# A nanobody against the glucose-specific IIA component of the PTS system

The target is the glucose-specific IIA component of the PTS system from Bacillales.

Target sequence: MLKKLFGKAKKEPVQMPAADGKDILTAYANGEVVSLSEVPDPTFSEKMMGDGIAIKPDEGAIYAPVHAEVIQMSDSMKHAVGLKTVNGVEILIHIGLETVAMKGEGFKQLVKEGENVAKGEKLIEFDLDLVNEKAESTITPLVITNADDSVSSMEKHEGQQGVSGETVILEITAK

Starting nanobody (numbered sequentially along the chain): EVQLVESGGGVVQPGGSLRLSCVASRIEIRLTFVAWYRQTPGNQRDWLATIDLSGYARYADSVKGRFTVSRDNAKNTVYLQMNSLRPEDTALYYCRDLVLEYWGQGTLVTVSS

Every structure and binding outcome here is predicted from a modelled interface, and none is measured.

## CDR1 and CDR2 around the target's Gln72 and Glu90

Problem: What happens to binding if we give the nanobody Leu31Gly+Ser54Thr+Ala57Ser?

Solution: It is predicted to improve, and this design becomes the parent sequence. In CDR1, Gly31 trades packing against target Met77 for a backbone hydrogen bond to target Gln72. In CDR2, Thr54 keeps serine's hydrogen bond to target Glu90 and, with an extra methyl group, also packs against it, while Ser57 stays peripheral. Binder Val99 gains packing with target His79, although binder Arg30 loses its salt bridge to target Glu113. No single substitution can take the credit.

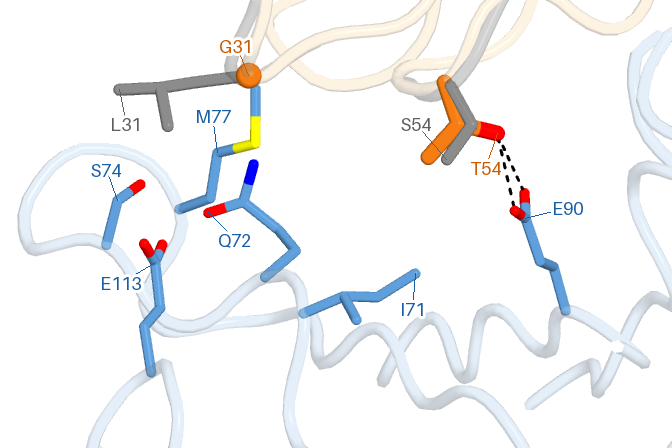
Leu31Gly+Ser54Thr, with old side chains in gray, new ones in orange, and target residues including Gln72, Met77 and Glu90 in blue. These views use one predicted model apiece and draw its polar contacts as dashes; only those that persist from model to model count as bonds in the text.

Problem: How would you characterise the impact of Tyr56Met on the bound state?

Solution: The modelled complex is strongly destabilised. The CDR2 tyrosine lies against target Glu90, Asn146 and Asp149, whereas methionine retains only Asp149. Binder Asp52 also loses its hold on target Thr145. A flexible, nonpolar chain may be a poor match for this polar surface.

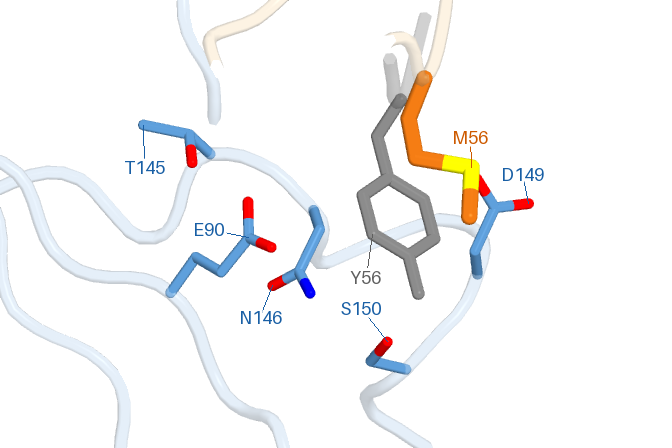
Tyr56Met beside target Glu90, Asn146 and Asp149.

Problem: What verdict would you give Thr32Ala+Thr54Lys+Ser57Ala for binding the target?

Solution: Very unfavourable; predicted binding falls sharply. Lys54 replaces threonine's hydrogen bond and packing with a salt bridge to target Glu90, but it also approaches target Lys84, whose like charge may offset the gain. Ala32 gives up a marginal contact and Ala57 remains at the edge. Nearby, binder Asp52 lets go of target Thr145, and binder Leu53 of target Ile71.

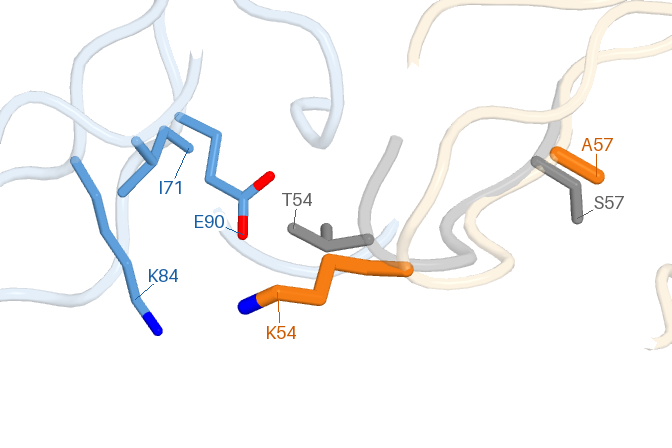
Thr54Lys+Ser57Ala with target Ile71, Lys84 and Glu90.

Problem: In what direction, if any, would Phe33Tyr+Tyr56Gln+Ser57Tyr move binding?

Solution: Downward, by prediction. Tyr33 keeps phenylalanine's contacts with target Met49, Leu92 and Thr145, Gln56 loses the packing against target Glu90, and Tyr57 still only grazes the target. A hydroxyl in the largely nonpolar surroundings of binder position 33 may be costly, but its effect is not isolated.

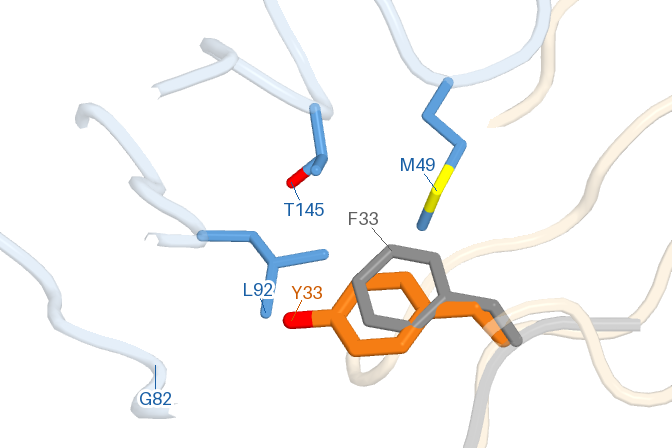
Phe33Tyr among target Met49, Leu92 and Thr145.

## CDR3 and its neighbouring loops

Problem: What happens to binding if we go with Arg96Ser+Leu98Phe+Val99Pro?

Solution: It is predicted to get much weaker. Ser96 loses a faint contact with target Thr43. Phe98 keeps target Thr43 and Met49 and adds Phe44 and His94, while Pro99 shifts some packing from target His79 to His94 and retains the backbone hydrogen bond to His79. These contacts do not explain so large a drop, though a bulky ring beside a rigid proline might strain CDR3.

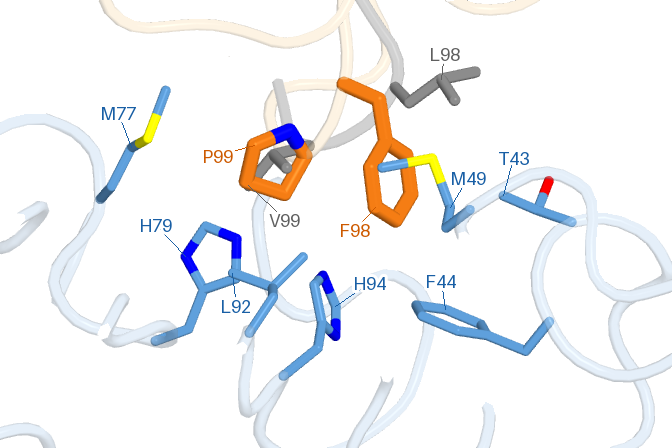
Leu98Phe+Val99Pro with target Thr43, Phe44, Met49, His79 and His94.

Problem: How does Asp52Gly+Arg58Gly+Leu100Ile affect the bound state?

Solution: The bound state is destabilised in the model. Binder Arg58 hydrogen-bonds to the target's Lys47 backbone, rests against its Gly50 and forms a salt bridge with its Asp148. Glycine supplies none of this, a plausible cost. Gly52 likewise leaves target Thr145, and Ile100 moves from target Ser76 and Met77 to target Val100.

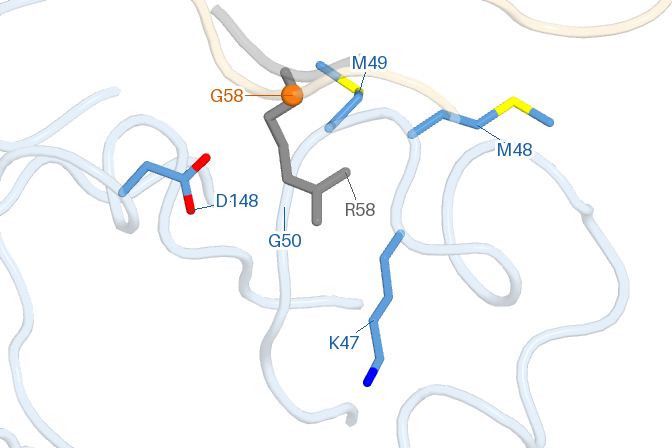
Arg58Gly beside target Lys47, Gly50 and Asp148.

Problem: What is your verdict on Phe33Ile+Thr54Asn+Leu100Tyr?

Solution: Unfavourable; computed binding goes far down. Ile33 still reaches target Met49 but loses Leu92 and Thr145. Asn54 preserves the contacts with target Glu90, and Tyr100 adds a hydrogen bond to target Ser76. The lost reach of the aromatic ring at binder position 33 is a reasonable suspect, although the other substitutions may contribute.

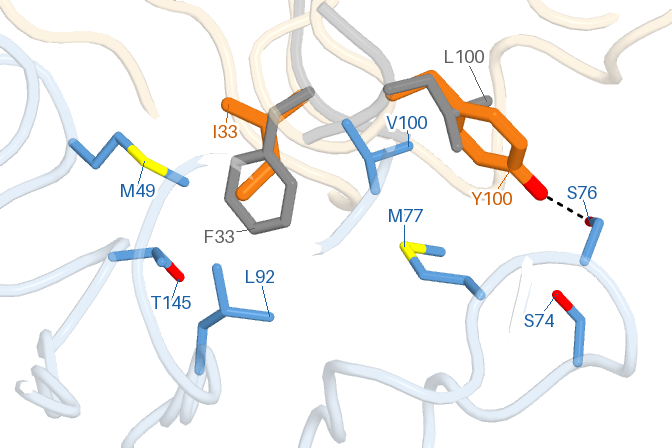
Phe33Ile+Leu100Tyr with target Met49, Ser76, Met77, Leu92 and Thr145.

Problem: Which way, if any, would Thr32Gln+Tyr56Asn+Leu100Lys move binding?

Solution: Steeply downward in the prediction. Asn56 hydrogen-bonds to target Glu90 but packs only against target Asn146. Lys100 exchanges packing against target Ser76 and Met77 for a hydrogen bond to Ser76, and Gln32 finds no lasting partner. Exposed hydrogen bonds compete with water, so they may not repay the lost packing.

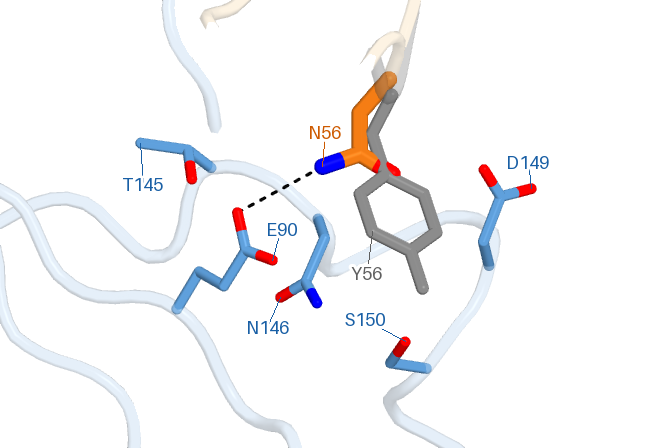
Tyr56Asn near target Glu90, Asn146 and Asp149.

Problem: What happens to binding with Tyr56Arg+Arg58Lys+Val99Ile?

Solution: It is expected to weaken greatly. Arg56 forms salt bridges with target Glu90 and Asp149, and Ile99 extends to target Met49 and Leu92. However, Lys58 loses arginine's hydrogen bond and salt bridge, binder Tyr37 and Thr50 lose target Met48, and binder Glu101 approaches the like charges of target Asp41 and Glu98. These costs appear to outweigh the gains.

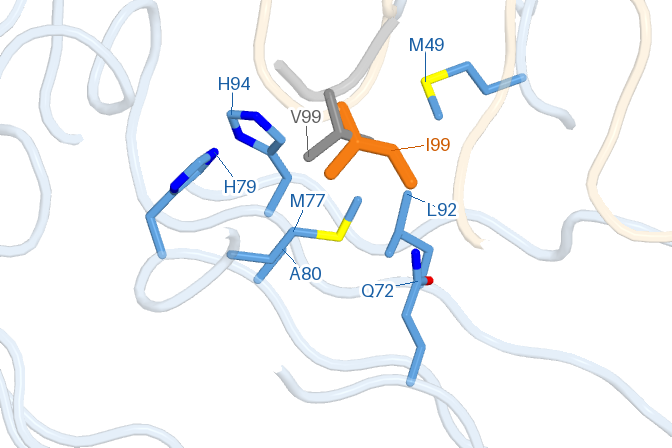
Val99Ile among target Met49, Met77, His79, Leu92 and His94.

Problem: How would you describe the effect of Gly31His+Thr32Asn+Glu101Phe on the bound state?

Solution: The predicted complex is much less stable. His31 rests against target Ser74 but lacks the backbone hydrogen bond to target Gln72, and Asn32 only brushes target Met77. Phe101 leaves target Val100 for Thr43. Binder Val99 also loses its hydrogen bond and packing with target His79, which suggests that CDR3 sits less well.

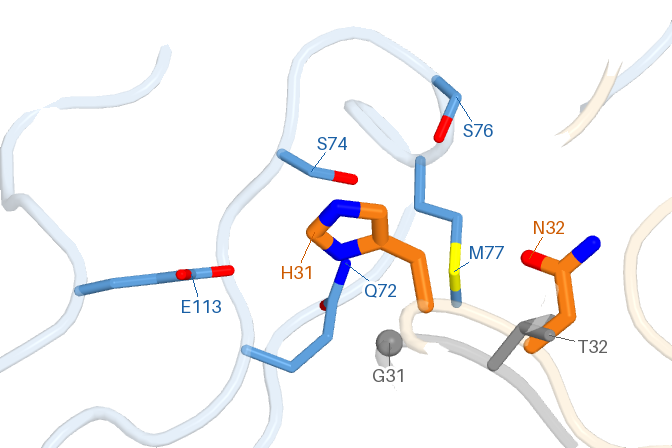
Gly31His+Thr32Asn with target Gln72, Ser74 and Met77.

## CDR2 and the target's acidic patch

Problem: What verdict does Asp52Ser deserve?

Solution: Favourable; predicted binding goes up, and this design becomes the parent sequence. Asp52 hydrogen-bonds to and packs against target Thr145, but it holds a negative charge close to target Glu90. Neutral serine only skims both, and binder Leu53 loses its packing with target Ile71. Relief from charge repulsion is probably worth more than the contacts given up.

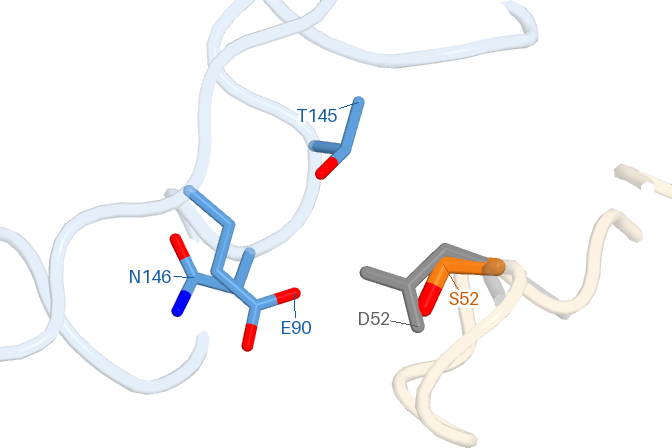
Asp52Ser beside target Glu90, Thr145 and Asn146.

Problem: In what direction, if any, would Ser57Ala+Arg58Tyr+Leu98Met move binding?

Solution: Downward, according to the model. Tyr58 packs against target Met49 and hydrogen-bonds to its backbone, abandoning arginine's contacts with target Lys47 and Asp148. Met98 keeps leucine's partners, and Ala57 loses only glancing contacts. The missing salt bridge is a likely contributor, since tyrosine has no positive charge to offer.

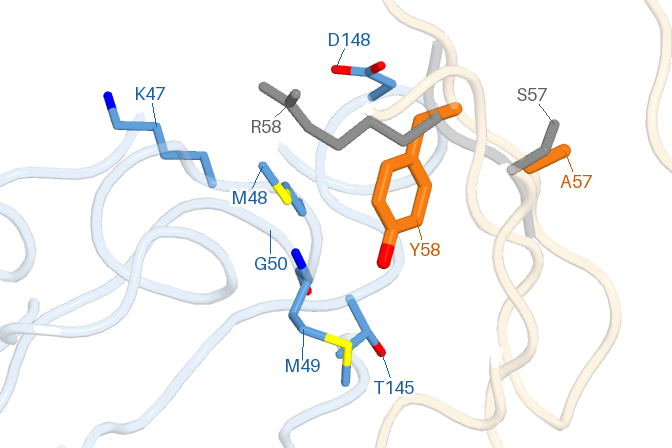
Ser57Ala+Arg58Tyr with target Lys47, Met49 and Asp148.

Problem: What happens to binding if we go with Tyr56Ser?

Solution: Nothing really; predicted binding is roughly unchanged, and the parent sequence keeps tyrosine. Serine retains target Asn146 but loses Glu90 and Asp149, while binder Arg58 gains packing against target Gly50. The ring therefore seems dispensable here, so lost packing alone is unlikely to explain Tyr56Met. Serine's polarity may suit the surface better, or it may matter that binder position 52 has since changed.

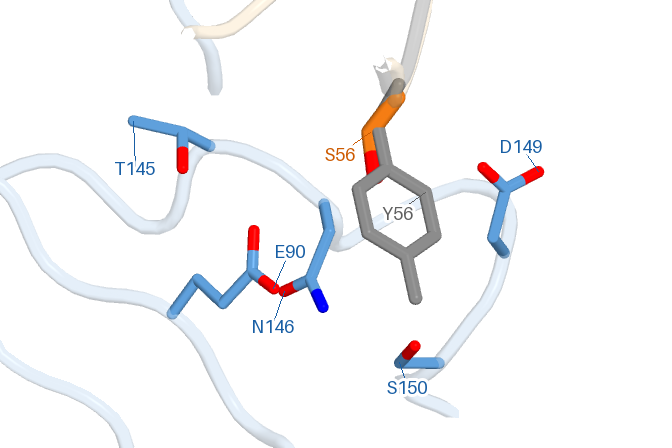
Tyr56Ser near target Glu90, Asn146 and Asp149.

## The target's methionines and the surrounding surface

Problem: How would you characterise the impact of Leu100Phe on the bound state?

Solution: The modelled bound state is destabilised. Leucine at this CDR3 position lies against target Met77, while phenylalanine also reaches target Ser76 and Val100. The contacts do not explain the decline, and they show that touching more of the target need not mean a better fit.

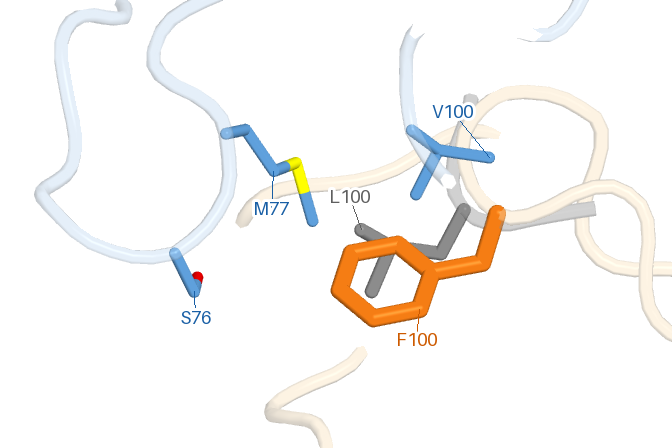
Leu100Phe with target Ser76, Met77 and Val100.

Problem: What verdict would you give Gly31Leu+Ser52Asp+Tyr56Arg?

Solution: Very unfavourable; expected binding drops steeply. The nanobody shifts on the target. Arg56 replaces tyrosine's packing with salt bridges to target Asp148 and Asp149, and Leu31 gains a backbone hydrogen bond to target Gln72. Asp52, already disfavoured on its own, has no stable partner. Binder Thr32, Phe33 and Tyr37 lose target Met77, Leu92 and Met48 respectively, so the new pose may sacrifice too much nonpolar contact.

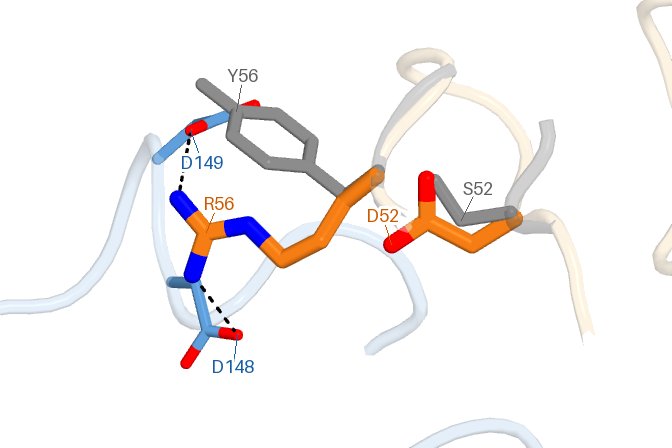
Ser52Asp+Tyr56Arg with target Asp148 and Asp149, the old binder overlaid on the new pose.

Problem: Which way, if any, would Thr50Ser+Tyr56Ile+Arg58Lys move binding?

Solution: Far downward, by prediction. Ser50 keeps the hydrogen bond to the target's Met48 backbone, but Ile56 retains only target Asn146. Lys58 preserves the salt bridge to target Asp148 yet loses the hydrogen bond to target Lys47, hinting that charge alone cannot replace arginine. Binder Phe33 and Tyr37 again lose target Leu92 and Met48.

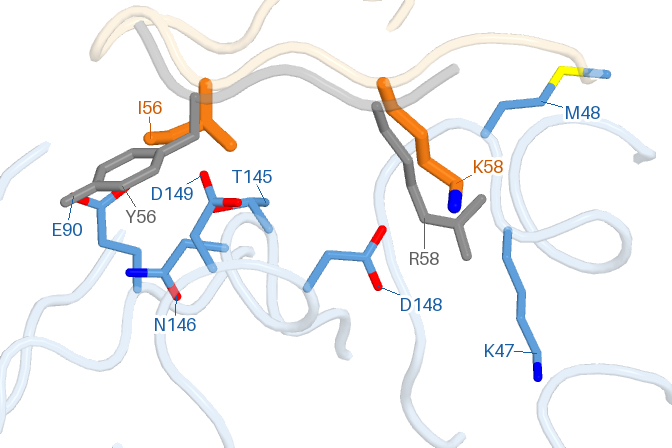
Tyr56Ile+Arg58Lys with target Lys47, Met48, Asn146 and Asp148.

Problem: What happens to binding with Gly31Leu+Ser57Gly+Val99Ile?

Solution: It is predicted to improve, and this design becomes the parent sequence. Leu31 turns glycine's faint contacts into packing against target Met77 and a backbone hydrogen bond to target Gln72. Ile99, one carbon larger than valine, keeps target Met77 and His79 and reaches Leu92, while Gly57 stays peripheral. Binder Arg30 regains its salt bridge to target Glu113, and binder Leu53 its packing with target Ile71. Fuller nonpolar packing may help, but Leu31 and Ile99 each also occur in much poorer designs, so the accompanying substitutions matter.

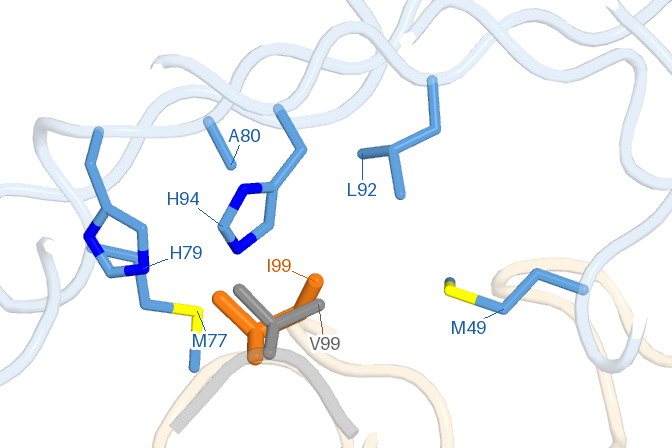
Val99Ile among target Met77, His79 and Leu92.

Problem: How does Arg58Pro+Leu98Gly+Leu100Arg affect the bound state?

Solution: The computed complex is strongly destabilised. Proline cannot supply arginine's hydrogen bond to target Lys47 or its salt bridge to target Asp148. Gly98 has no side chain to cover target Thr43 and Met49, and Arg100 leaves target Met77 for Val100. Losing polar and nonpolar anchors together probably accounts for the drop.

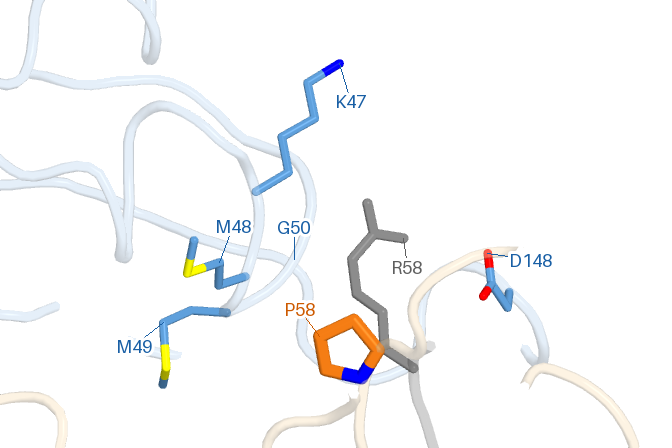
Arg58Pro beside target Lys47, Gly50 and Asp148.

## The whole interface

The best design carries Asp52Ser+Ser54Thr+Ala57Gly+Val99Ile relative to the start, with binder position 31 back at leucine. It is predicted to bind far better than the starting nanobody, and its interface is modelled with confidence.

Its sequence: EVQLVESGGGVVQPGGSLRLSCVASRIEIRLTFVAWYRQTPGNQRDWLATISLTGYGRYADSVKGRFTVSRDNAKNTVYLQMNSLRPEDTALYYCRDLILEYWGQGTLVTVSS

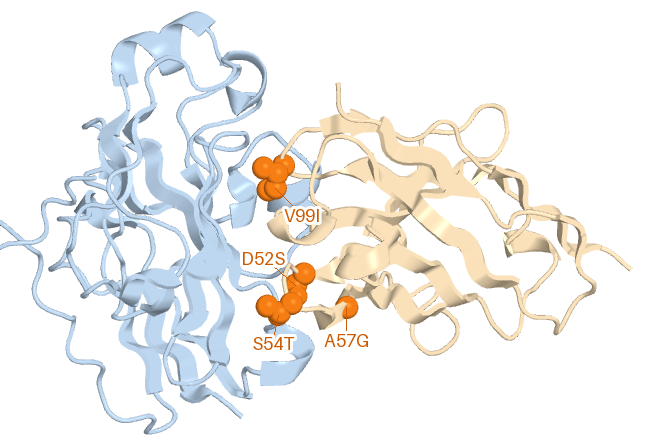
The final complex, with the target in pale blue, the binder in pale orange and side chains that differ from the start as orange spheres.

The predictions favour nonpolar side chains over the target's Met49, Met77 and Leu92: an aromatic Phe33 on the binder, with aliphatic Leu31, Leu98, Ile99 and Leu100. Binder Tyr37 and Trp47, never substituted, cover target Met48. Arginine is favoured at binder position 58, where it links target Lys47 and Asp148. Every design replacing binder Phe33, Arg58 or Leu98 fares worse, though always alongside other substitutions.

Near target Glu90, the predictions favour neutral, polar binder residues: serine at 52, threonine at 54, and tyrosine or serine at 56. Single substitutions argue against aspartate at 52, methionine at 56 and phenylalanine at 100. Combined ones caution against lysine at 54 or arginine at 56, whose new salt bridges come with lost packing elsewhere and much weaker predicted binding.